Antibody variants against Corynebacterium acyl carrier protein

This largely helical site on the acyl carrier protein of Corynebacterium mixes exposed hydrophobic side chains with many carboxylates. A binder has to cover the former while paying for any water it strips from the latter.

Target sequence: MDFNDKAASENAVKTGAEGPNVFASVAKILQDVGGISAEDVTPESRFTEDLAVSSLNYIELIVNAEDAFGVRIEDADAKDLTTVQDLIDFINTNKAD

Starting antibody Fv: VH: EVQLVQSGAEVKKPGSSVKVSCKASGGSIRLRAISWVRQAPGQGLEWMGVIAPILDSANYAQKFQGRVTITADESTSTAYMELSSLRSEDTAVYYCARIDPSYSLFDYWGQGTLVTVSS VL: NFMLTQPHSVSESPGKTVTISCTRSSGSIRRRAVQWYQQRPGSAPTTVIYENNKRPSGVPDRFSGSIDSSSNSASLTISGLKTEDEADYYCQSIDVSIDHFVFGGGTKLTVL

In silico complex, binder last:
Amino acid sequence: MDFNDKAASENAVKTGAEGPNVFASVAKILQDVGGISAEDVTPESRFTEDLAVSSLNYIELIVNAEDAFGVRIEDADAKDLTTVQDLIDFINTNKAD
Amino acid sequence: EVQLVQSGAEVKKPGSSVKVSCKASGGSIRLRAISWVRQAPGQGLEWMGVIAPILDSANYAQKFQGRVTITADESTSTAYMELSSLRSEDTAVYYCARIDPSYSLFDYWGQGTLVTVSS
Amino acid sequence: NFMLTQPHSVSESPGKTVTISCTRSSGSIRRRAVQWYQQRPGSAPTTVIYENNKRPSGVPDRFSGSIDSSSNSASLTISGLKTEDEADYYCQSIDVSIDHFVFGGGTKLTVL
């Protein structure tokens, strides 16, 4: 049995079509996986406390961010990403050249 | 292939606790969750709770809130479920399962652990 | 929060078709994907349908799933029934806002 459709999705997500703005891309992912209005998202927004992102939605956010930006977010790093800005900073630091 | 292997059957007295383990092998649980589901004899599947090990974050069904603790040790790829203040109604087969969050799907199940609560 | 309601049992003869319903009590059935599991006696459940209507590799194409918004229900349809299909069947969905999974009560399928 093969349930893993997600491995093939890396080419299906085009989050940079509206420009290189990492914040705007993250806000769109939050809307897509969590149903959170992009206009309610700020860099200071905390995923759990302010945006009510569930644990499962957070995992899905990380998967989509890896695909969209070509980064690898290890478990130890993911635990430290509390705000939207934390994720943006991680992406900007770890994007390939 | 992913396999979830659970600890062996247990016989417990009312009022005690049980801790069941669930070790994953043959696949990644890196971006997955682990859930526990029980089934009393002749009854349906009853969801107990879920943990996202990457966040060390667990959620429980209201029925079990206060009696169940779900934990994970990522270094050994092992999840645990502890149920306290056992009663005869807790006699059941306890399953762990891996969750694919994209579909909220129980994609791999452990073999089940029979817990019998009797005096 | 919501419940998923299934008939307690269904039966049908080999070679025929059976449909097992799964009705959601509140909120739209389309809000989140519905999965279906088969459980034979003494065994752990296995997936027969995921994401409403998709089959995992190895599941025969005589198993199909569907959604009906008007009755707010999901259905598992098994055509060309075989005696090996005799099992318990469960539907499942999730309330993602609180990470709570919901199983239907289960349906015992008897193949006469």

All structures and binding outcomes described here were predicted by computer, and none was measured. Numbering is sequential along each chain. Each mutant was made from the running best, initially the starting Fv, and compared with it.

1. Heavy-chain S102->E/light-chain S57->R changed a CDR-H3 serine that grazed target E60 and a CDR-L2 serine with no stable contact. Under this pair, predicted affinity did not appreciably move, and neither mutation was kept. E102 still only grazed E60 and R57 found no partner, which probably explains the indifference.

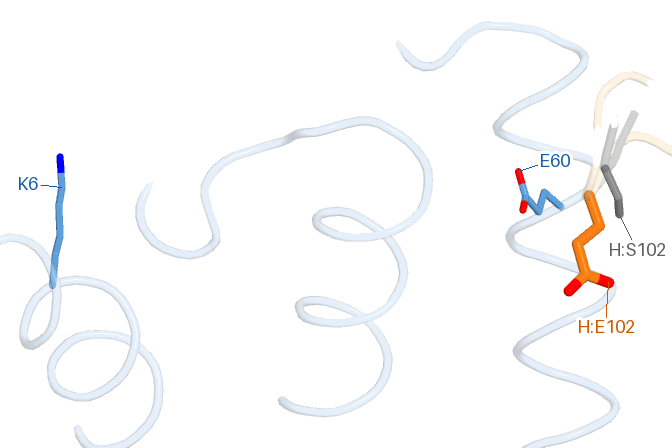
Heavy-chain S102->E near target K6 and E60, with the old side chain gray, the new one orange and target residues blue. These views use one predicted model apiece and draw its polar contacts as dashes; the text counts only contacts that most of the models share.

2. Heavy-chain A52->R/light-chain Y50->D replaced a CDR-H2 alanine lightly touching target S55 and I59, and a framework tyrosine without steady contact. The pair was predicted to be unfavorable for binding. No reliable complex emerged. Arginine may have been too large for the space, although the framework change could also have been responsible.

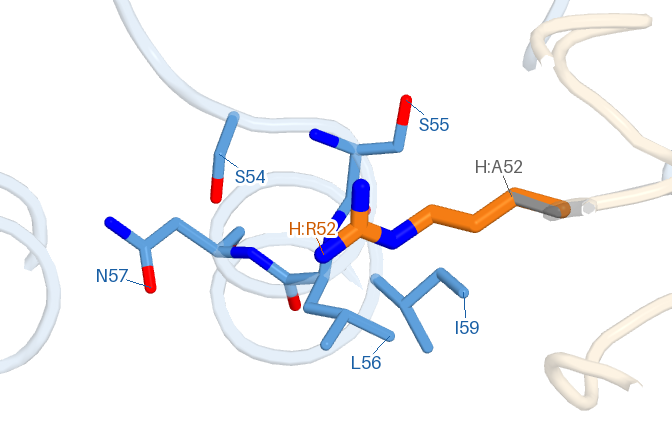
Heavy-chain A52->R laid onto the earlier pose, near target S55, L56 and I59.

3. Light-chain D99->K reversed the charge of a CDR-L3 residue that hydrogen-bonded to target S54 and the S55 backbone and lay against L56. What happened to predicted binding was that it went down. The mutant could not be placed with confidence, but lysine cannot accept hydrogen bonds as aspartate does, a plausible cost in this setting.

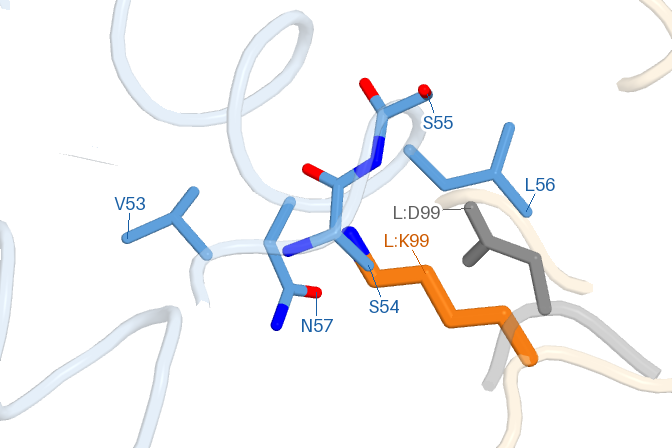
Light-chain D99->K laid onto the earlier pose, near target S54, S55 and L56.

4. Heavy-chain L55->F/light-chain K54->N altered a CDR-H2 leucine resting on target S55 and Y58, and a CDR-L2 lysine with no regular partner. Modelled affinity stayed about level, leaving the running best unchanged. F55 also reached I59, and the antibody shifted to gain contacts with target E60 and V33. These additions brought no evident benefit.

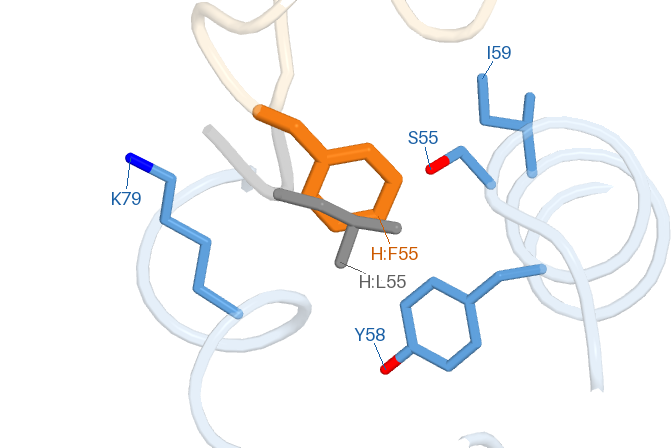
Heavy-chain L55->F with target S55, Y58, I59 and K79.

5. Heavy-chain I54->L/S57->R changed two CDR-H2 residues, the first lying against target I59, D75 and A78, the second hydrogen-bonding to target S55. The pair was computed to be neutral for binding and was not kept. L54 lost I59, while R57 preserved the hydrogen bond, suggesting some latitude at both positions.

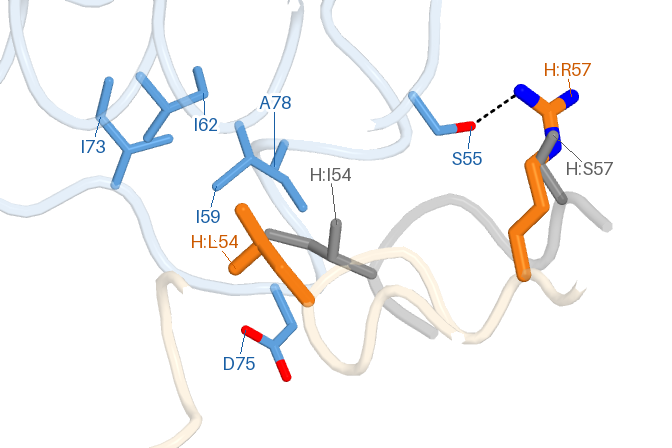
Heavy-chain I54->L/S57->R with target S55, I59, D75 and A78.

6. Heavy-chain L31->G/S57->I replaced the CDR-H1 leucine covering target I59, I62 and V63, along with the serine bonded to target S55. Predicted binding went down, and the binding geometry was uncertain. Glycine has no side chain to cover a hydrophobic patch and isoleucine has no hydroxyl, so either loss could have mattered.

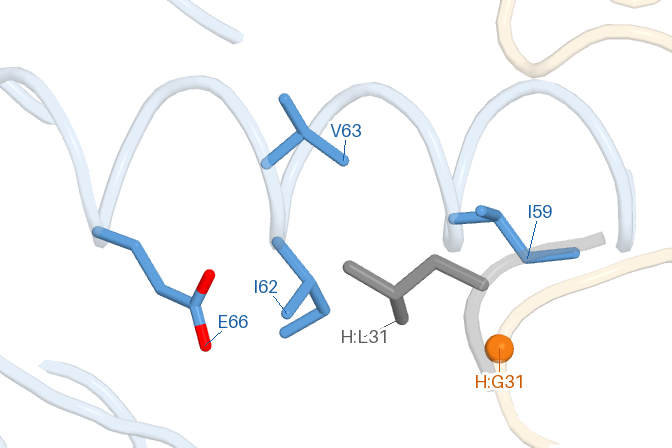
Heavy-chain L31->G laid onto the earlier pose, near target I59, I62 and V63.

7. Heavy-chain R32->Q/L55->G changed a CDR-H1 arginine that brushed target I59 and the leucine on target S55 and Y58. Under these mutations, computed affinity moved downward, with no dependable structure to inspect. Since phenylalanine had been tolerated at position 55, lost bulk was a possible cause, though R32->Q was not tested alone.

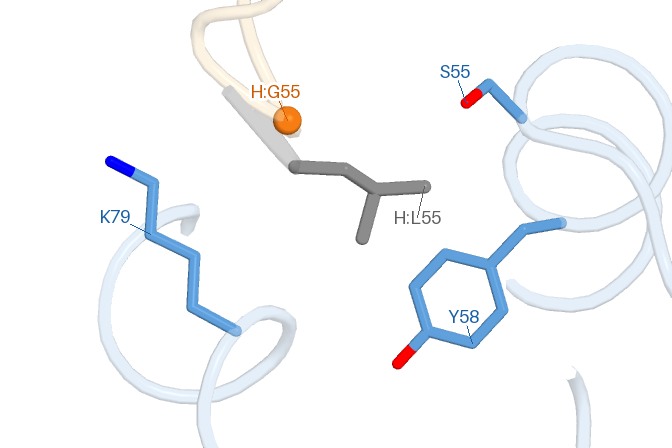
Heavy-chain L55->G with target S55, Y58 and K79.

8. Heavy-chain R30->W/I54->L revisited the isoleucine on target I59, D75 and A78 and replaced a CDR-H1 arginine. That arginine formed salt bridges with target E66 and E74, bonded to the I73 backbone and lay against the like-charged R72. The pair was predicted to be unfavorable for binding, and its contacts were unresolved. I54->L had been tolerated in mutant 5, which pointed to the loss of arginine.

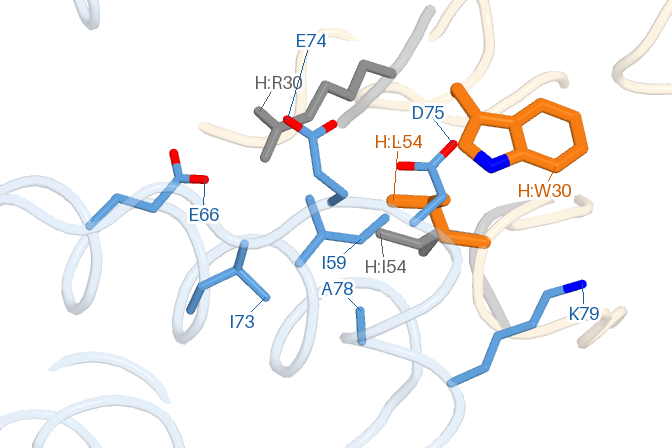
Heavy-chain R30->W/I54->L laid onto the earlier pose, near target I59, E66, E74 and D75.

9. Heavy-chain I29->S/A52->V changed a CDR-H1 isoleucine without lasting contact and the alanine just reaching target S55 and I59. What happened to modelled binding was that it went up, and this mutant became the running best. V52 nestled against target S55, L56 and I59. The antibody shifted, giving up some contacts but forming salt bridges from heavy-chain R32 to target E66 and light-chain R32 to target E60. Valine plausibly filled a small gap that arginine could not fit, but its effect was not separated from that of I29->S.

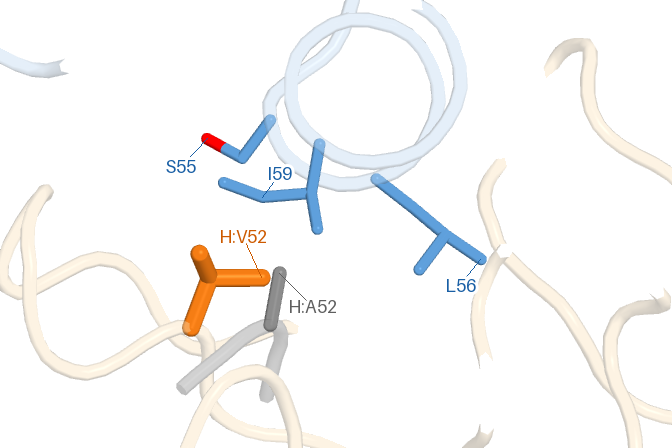
Heavy-chain A52->V with target S55, L56 and I59.

10. Heavy-chain R30->Y/light-chain N52->M replaced the arginine, still paired with target E66 and lying against R72, and a CDR-L2 asparagine with no steady partner. Under this pair, predicted affinity moved downward. In a shifted complex, Y30 only skimmed target R72 and D75. As with tryptophan, an aromatic ring seemed a poor substitute for a salt bridge.

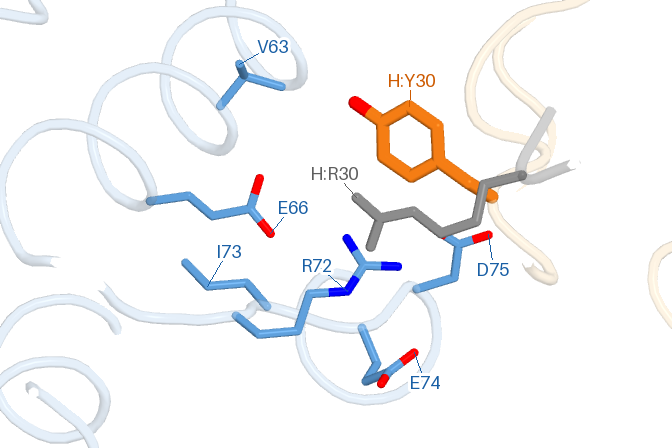
Heavy-chain R30->Y with target E66, R72 and D75.

11. Light-chain D99->K was made in the current running best, where the aspartate bonded to target S54 and touched L56. It was predicted to be strongly unfavorable for binding. No trustworthy arrangement was found, but this version of the antibody may also have relied on the aspartate's contacts.

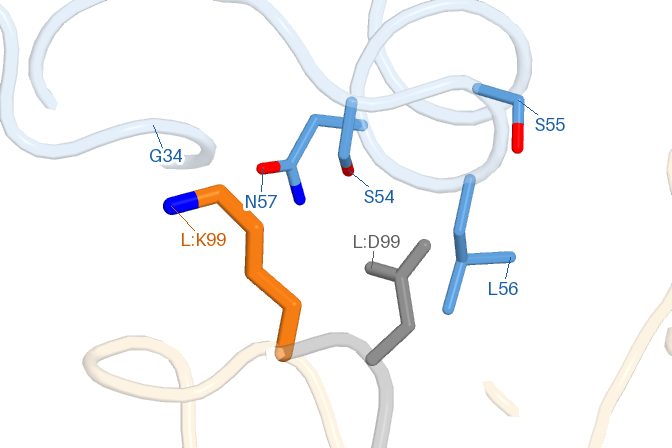
Light-chain D99->K with target S54, L56 and N57.

12. Heavy-chain S102->K replaced a serine in marginal contact with target K6 and V63. Computed binding went up, and the mutation was carried forward. K102 formed a salt bridge with target D67, probably because it had both the reach and the complementary charge. As the antibody resettled, heavy-chain L31 gained contact with target I62 and V63, while heavy-chain R32 lost its bridge to E66.

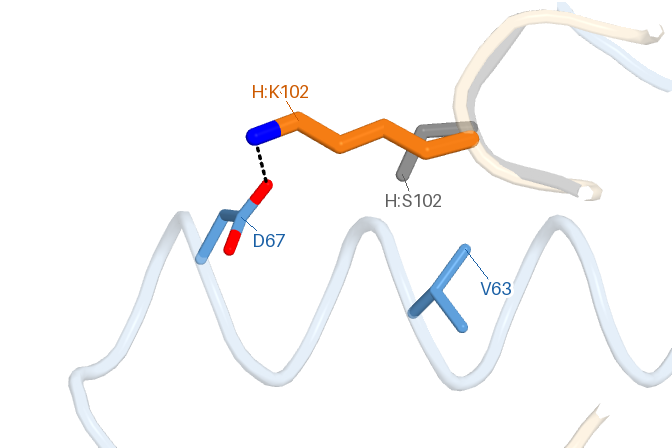
Heavy-chain S102->K with target V63 and D67.

13. Heavy-chain R32->Y/light-chain D99->K changed an arginine that now only brushed target I59 and the aspartate, now hydrogen-bonded to target S54 and N57. Under this pair, predicted affinity moved upward, and both mutations joined the running best. Y32 still only brushed I59, and K99 lay against S54. Heavy-chain L31 gained contact with target I59, and light-chain V96 with target G34. The contacts did not explain why D99->K fared differently here. The accompanying tyrosine or the shift that came with K102 may have changed its cost.

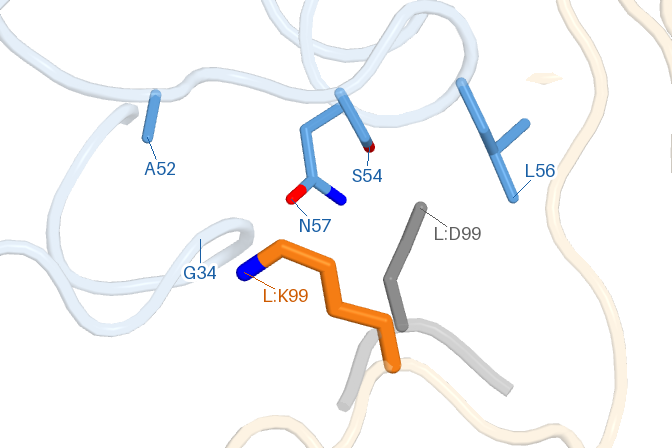
Light-chain D99->K with target G34, S54 and N57.

14. Heavy-chain L31->Y enlarged the residue covering target I59, I62 and V63. It was modelled as neutral for binding, so leucine stayed. Tyrosine retained the patch, reached target D75 and A78, and bonded to the backbone of I73, E74 and D75. Losses elsewhere, including the salt bridge from light-chain R32 to target E60, may have offset those gains.

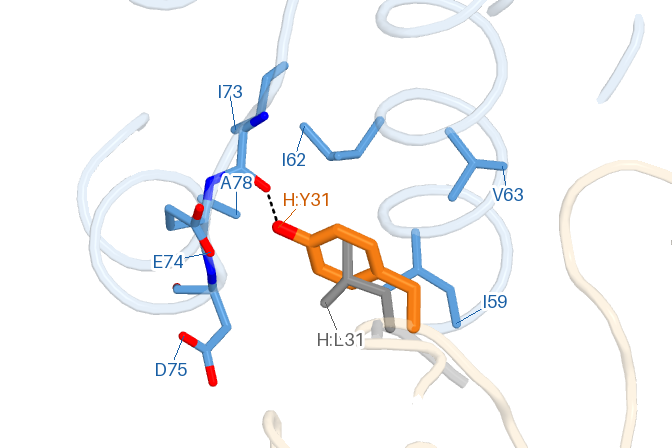
Heavy-chain L31->Y with target I59, I62, V63 and I73 to D75.

15. Light-chain F101->Y added a hydroxyl to the CDR-L3 ring resting on target L56. What happened to predicted binding was that it went down. Y101 still rested on L56, so the contacts offered no explanation. Partly burying an unpaired hydroxyl was one possible cost.

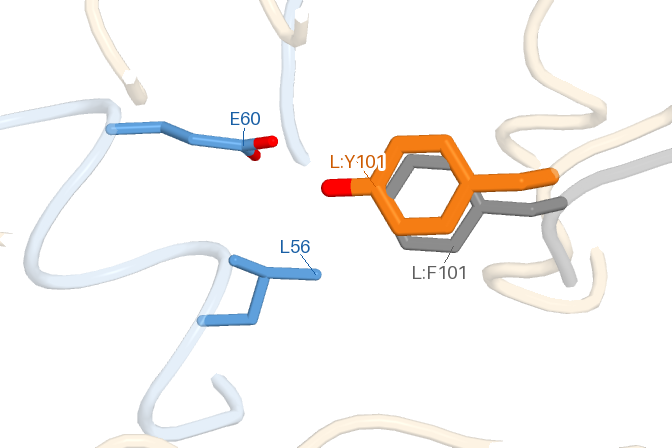
Light-chain F101->Y with target L56 and E60.

16. Heavy-chain A33->D replaced a CDR-H1 alanine at the edge of contact with target L56 and I59. Under this mutation, computed affinity moved sharply downward, and no credible complex was obtained. A carboxylate beside hydrophobic side chains on an acidic target was probably costly to accommodate.

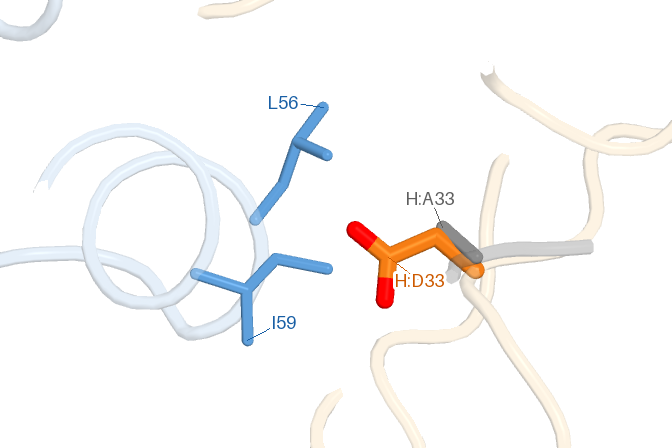
Heavy-chain A33->D laid onto the earlier pose, near target L56 and I59.

17. Heavy-chain S29->T added a methyl group to a serine that grazed target D75. It was predicted to be neutral for binding and was not kept. T29 remained just as peripheral, and the loss of the hydrogen bond from heavy-chain S57 to target S55 apparently mattered little.

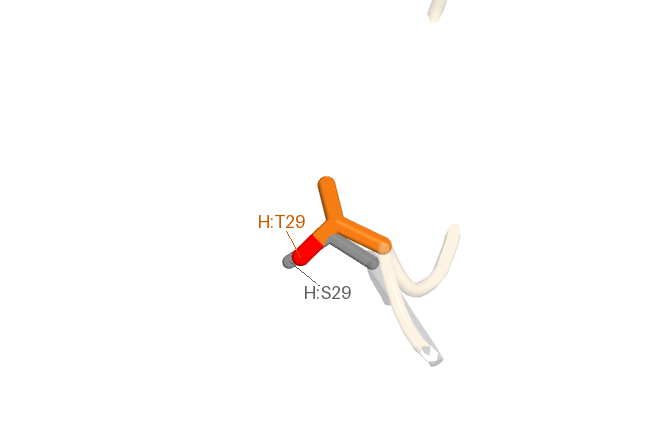
Heavy-chain S29->T, with no target residue close enough to be drawn.

18. Heavy-chain K102->N replaced the lysine that lay against target D67 and formed a salt bridge with it. Modelled binding went down steeply, and the mutant's placement was uncertain. The shorter, uncharged asparagine presumably could not replace that bridge.

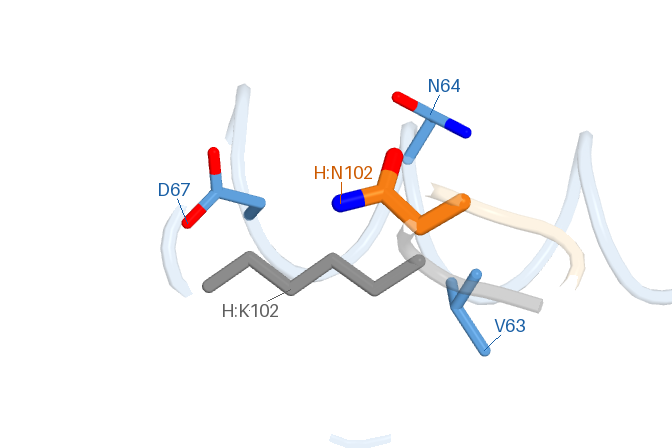
Heavy-chain K102->N laid onto the earlier pose, near target V63, N64 and D67.

The overall best was mutant 13, carrying heavy-chain I29->S/R32->Y/A52->V/S102->K and light-chain D99->K. It was predicted to bind far better than the starting Fv, with a confidently modelled interface.

Its sequence: VH: EVQLVQSGAEVKKPGSSVKVSCKASGGSSRLYAISWVRQAPGQGLEWMGVIVPILDSANYAQKFQGRVTITADESTSTAYMELSSLRSEDTAVYYCARIDPKYSLFDYWGQGTLVTVSS VL: NFMLTQPHSVSESPGKTVTISCTRSSGSIRRRAVQWYQQRPGSAPTTVIYENNKRPSGVPDRFSGSIDSSSNSASLTISGLKTEDEADYYCQSIDVSIKHFVFGGGTKLTVL

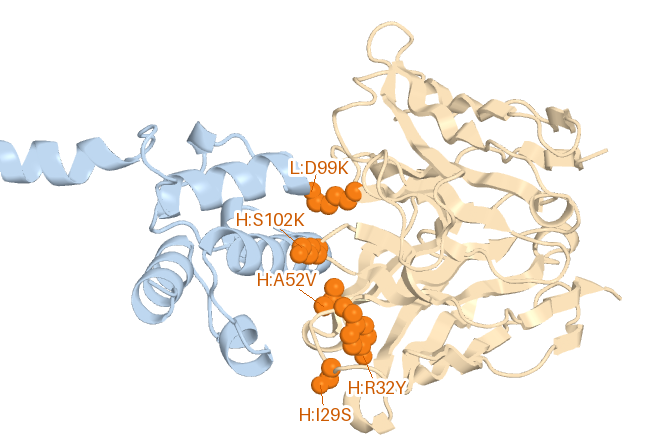
The whole final complex, with the target pale blue, the antibody pale orange and side chains that differ from the start as orange spheres.

The predictions favored a nonpolar center over target L56, I59, I62 and V63, supplied by heavy-chain L31, V52 and P101 and light-chain F101. Heavy-chain position 31 accepted leucine or tyrosine, position 52 appeared suited to a compact hydrophobic side chain, and light-chain position 101 preferred phenylalanine to tyrosine.

Around that center, they favored long basic side chains facing the target's acids: heavy-chain R30 to E66, heavy-chain K102 to D67 and light-chain R32 to E60. K102 had the clearest support, since single mutations isolated it. On the heavy chain, the predictions argued against an acid at position 33 and, from paired mutations only, against aromatics at 30, arginine at 52 and glycine at 31 or 55. Extra contacts alone did not ensure better predicted binding, and the standing of lysine at light-chain position 99 depended on the rest of the antibody.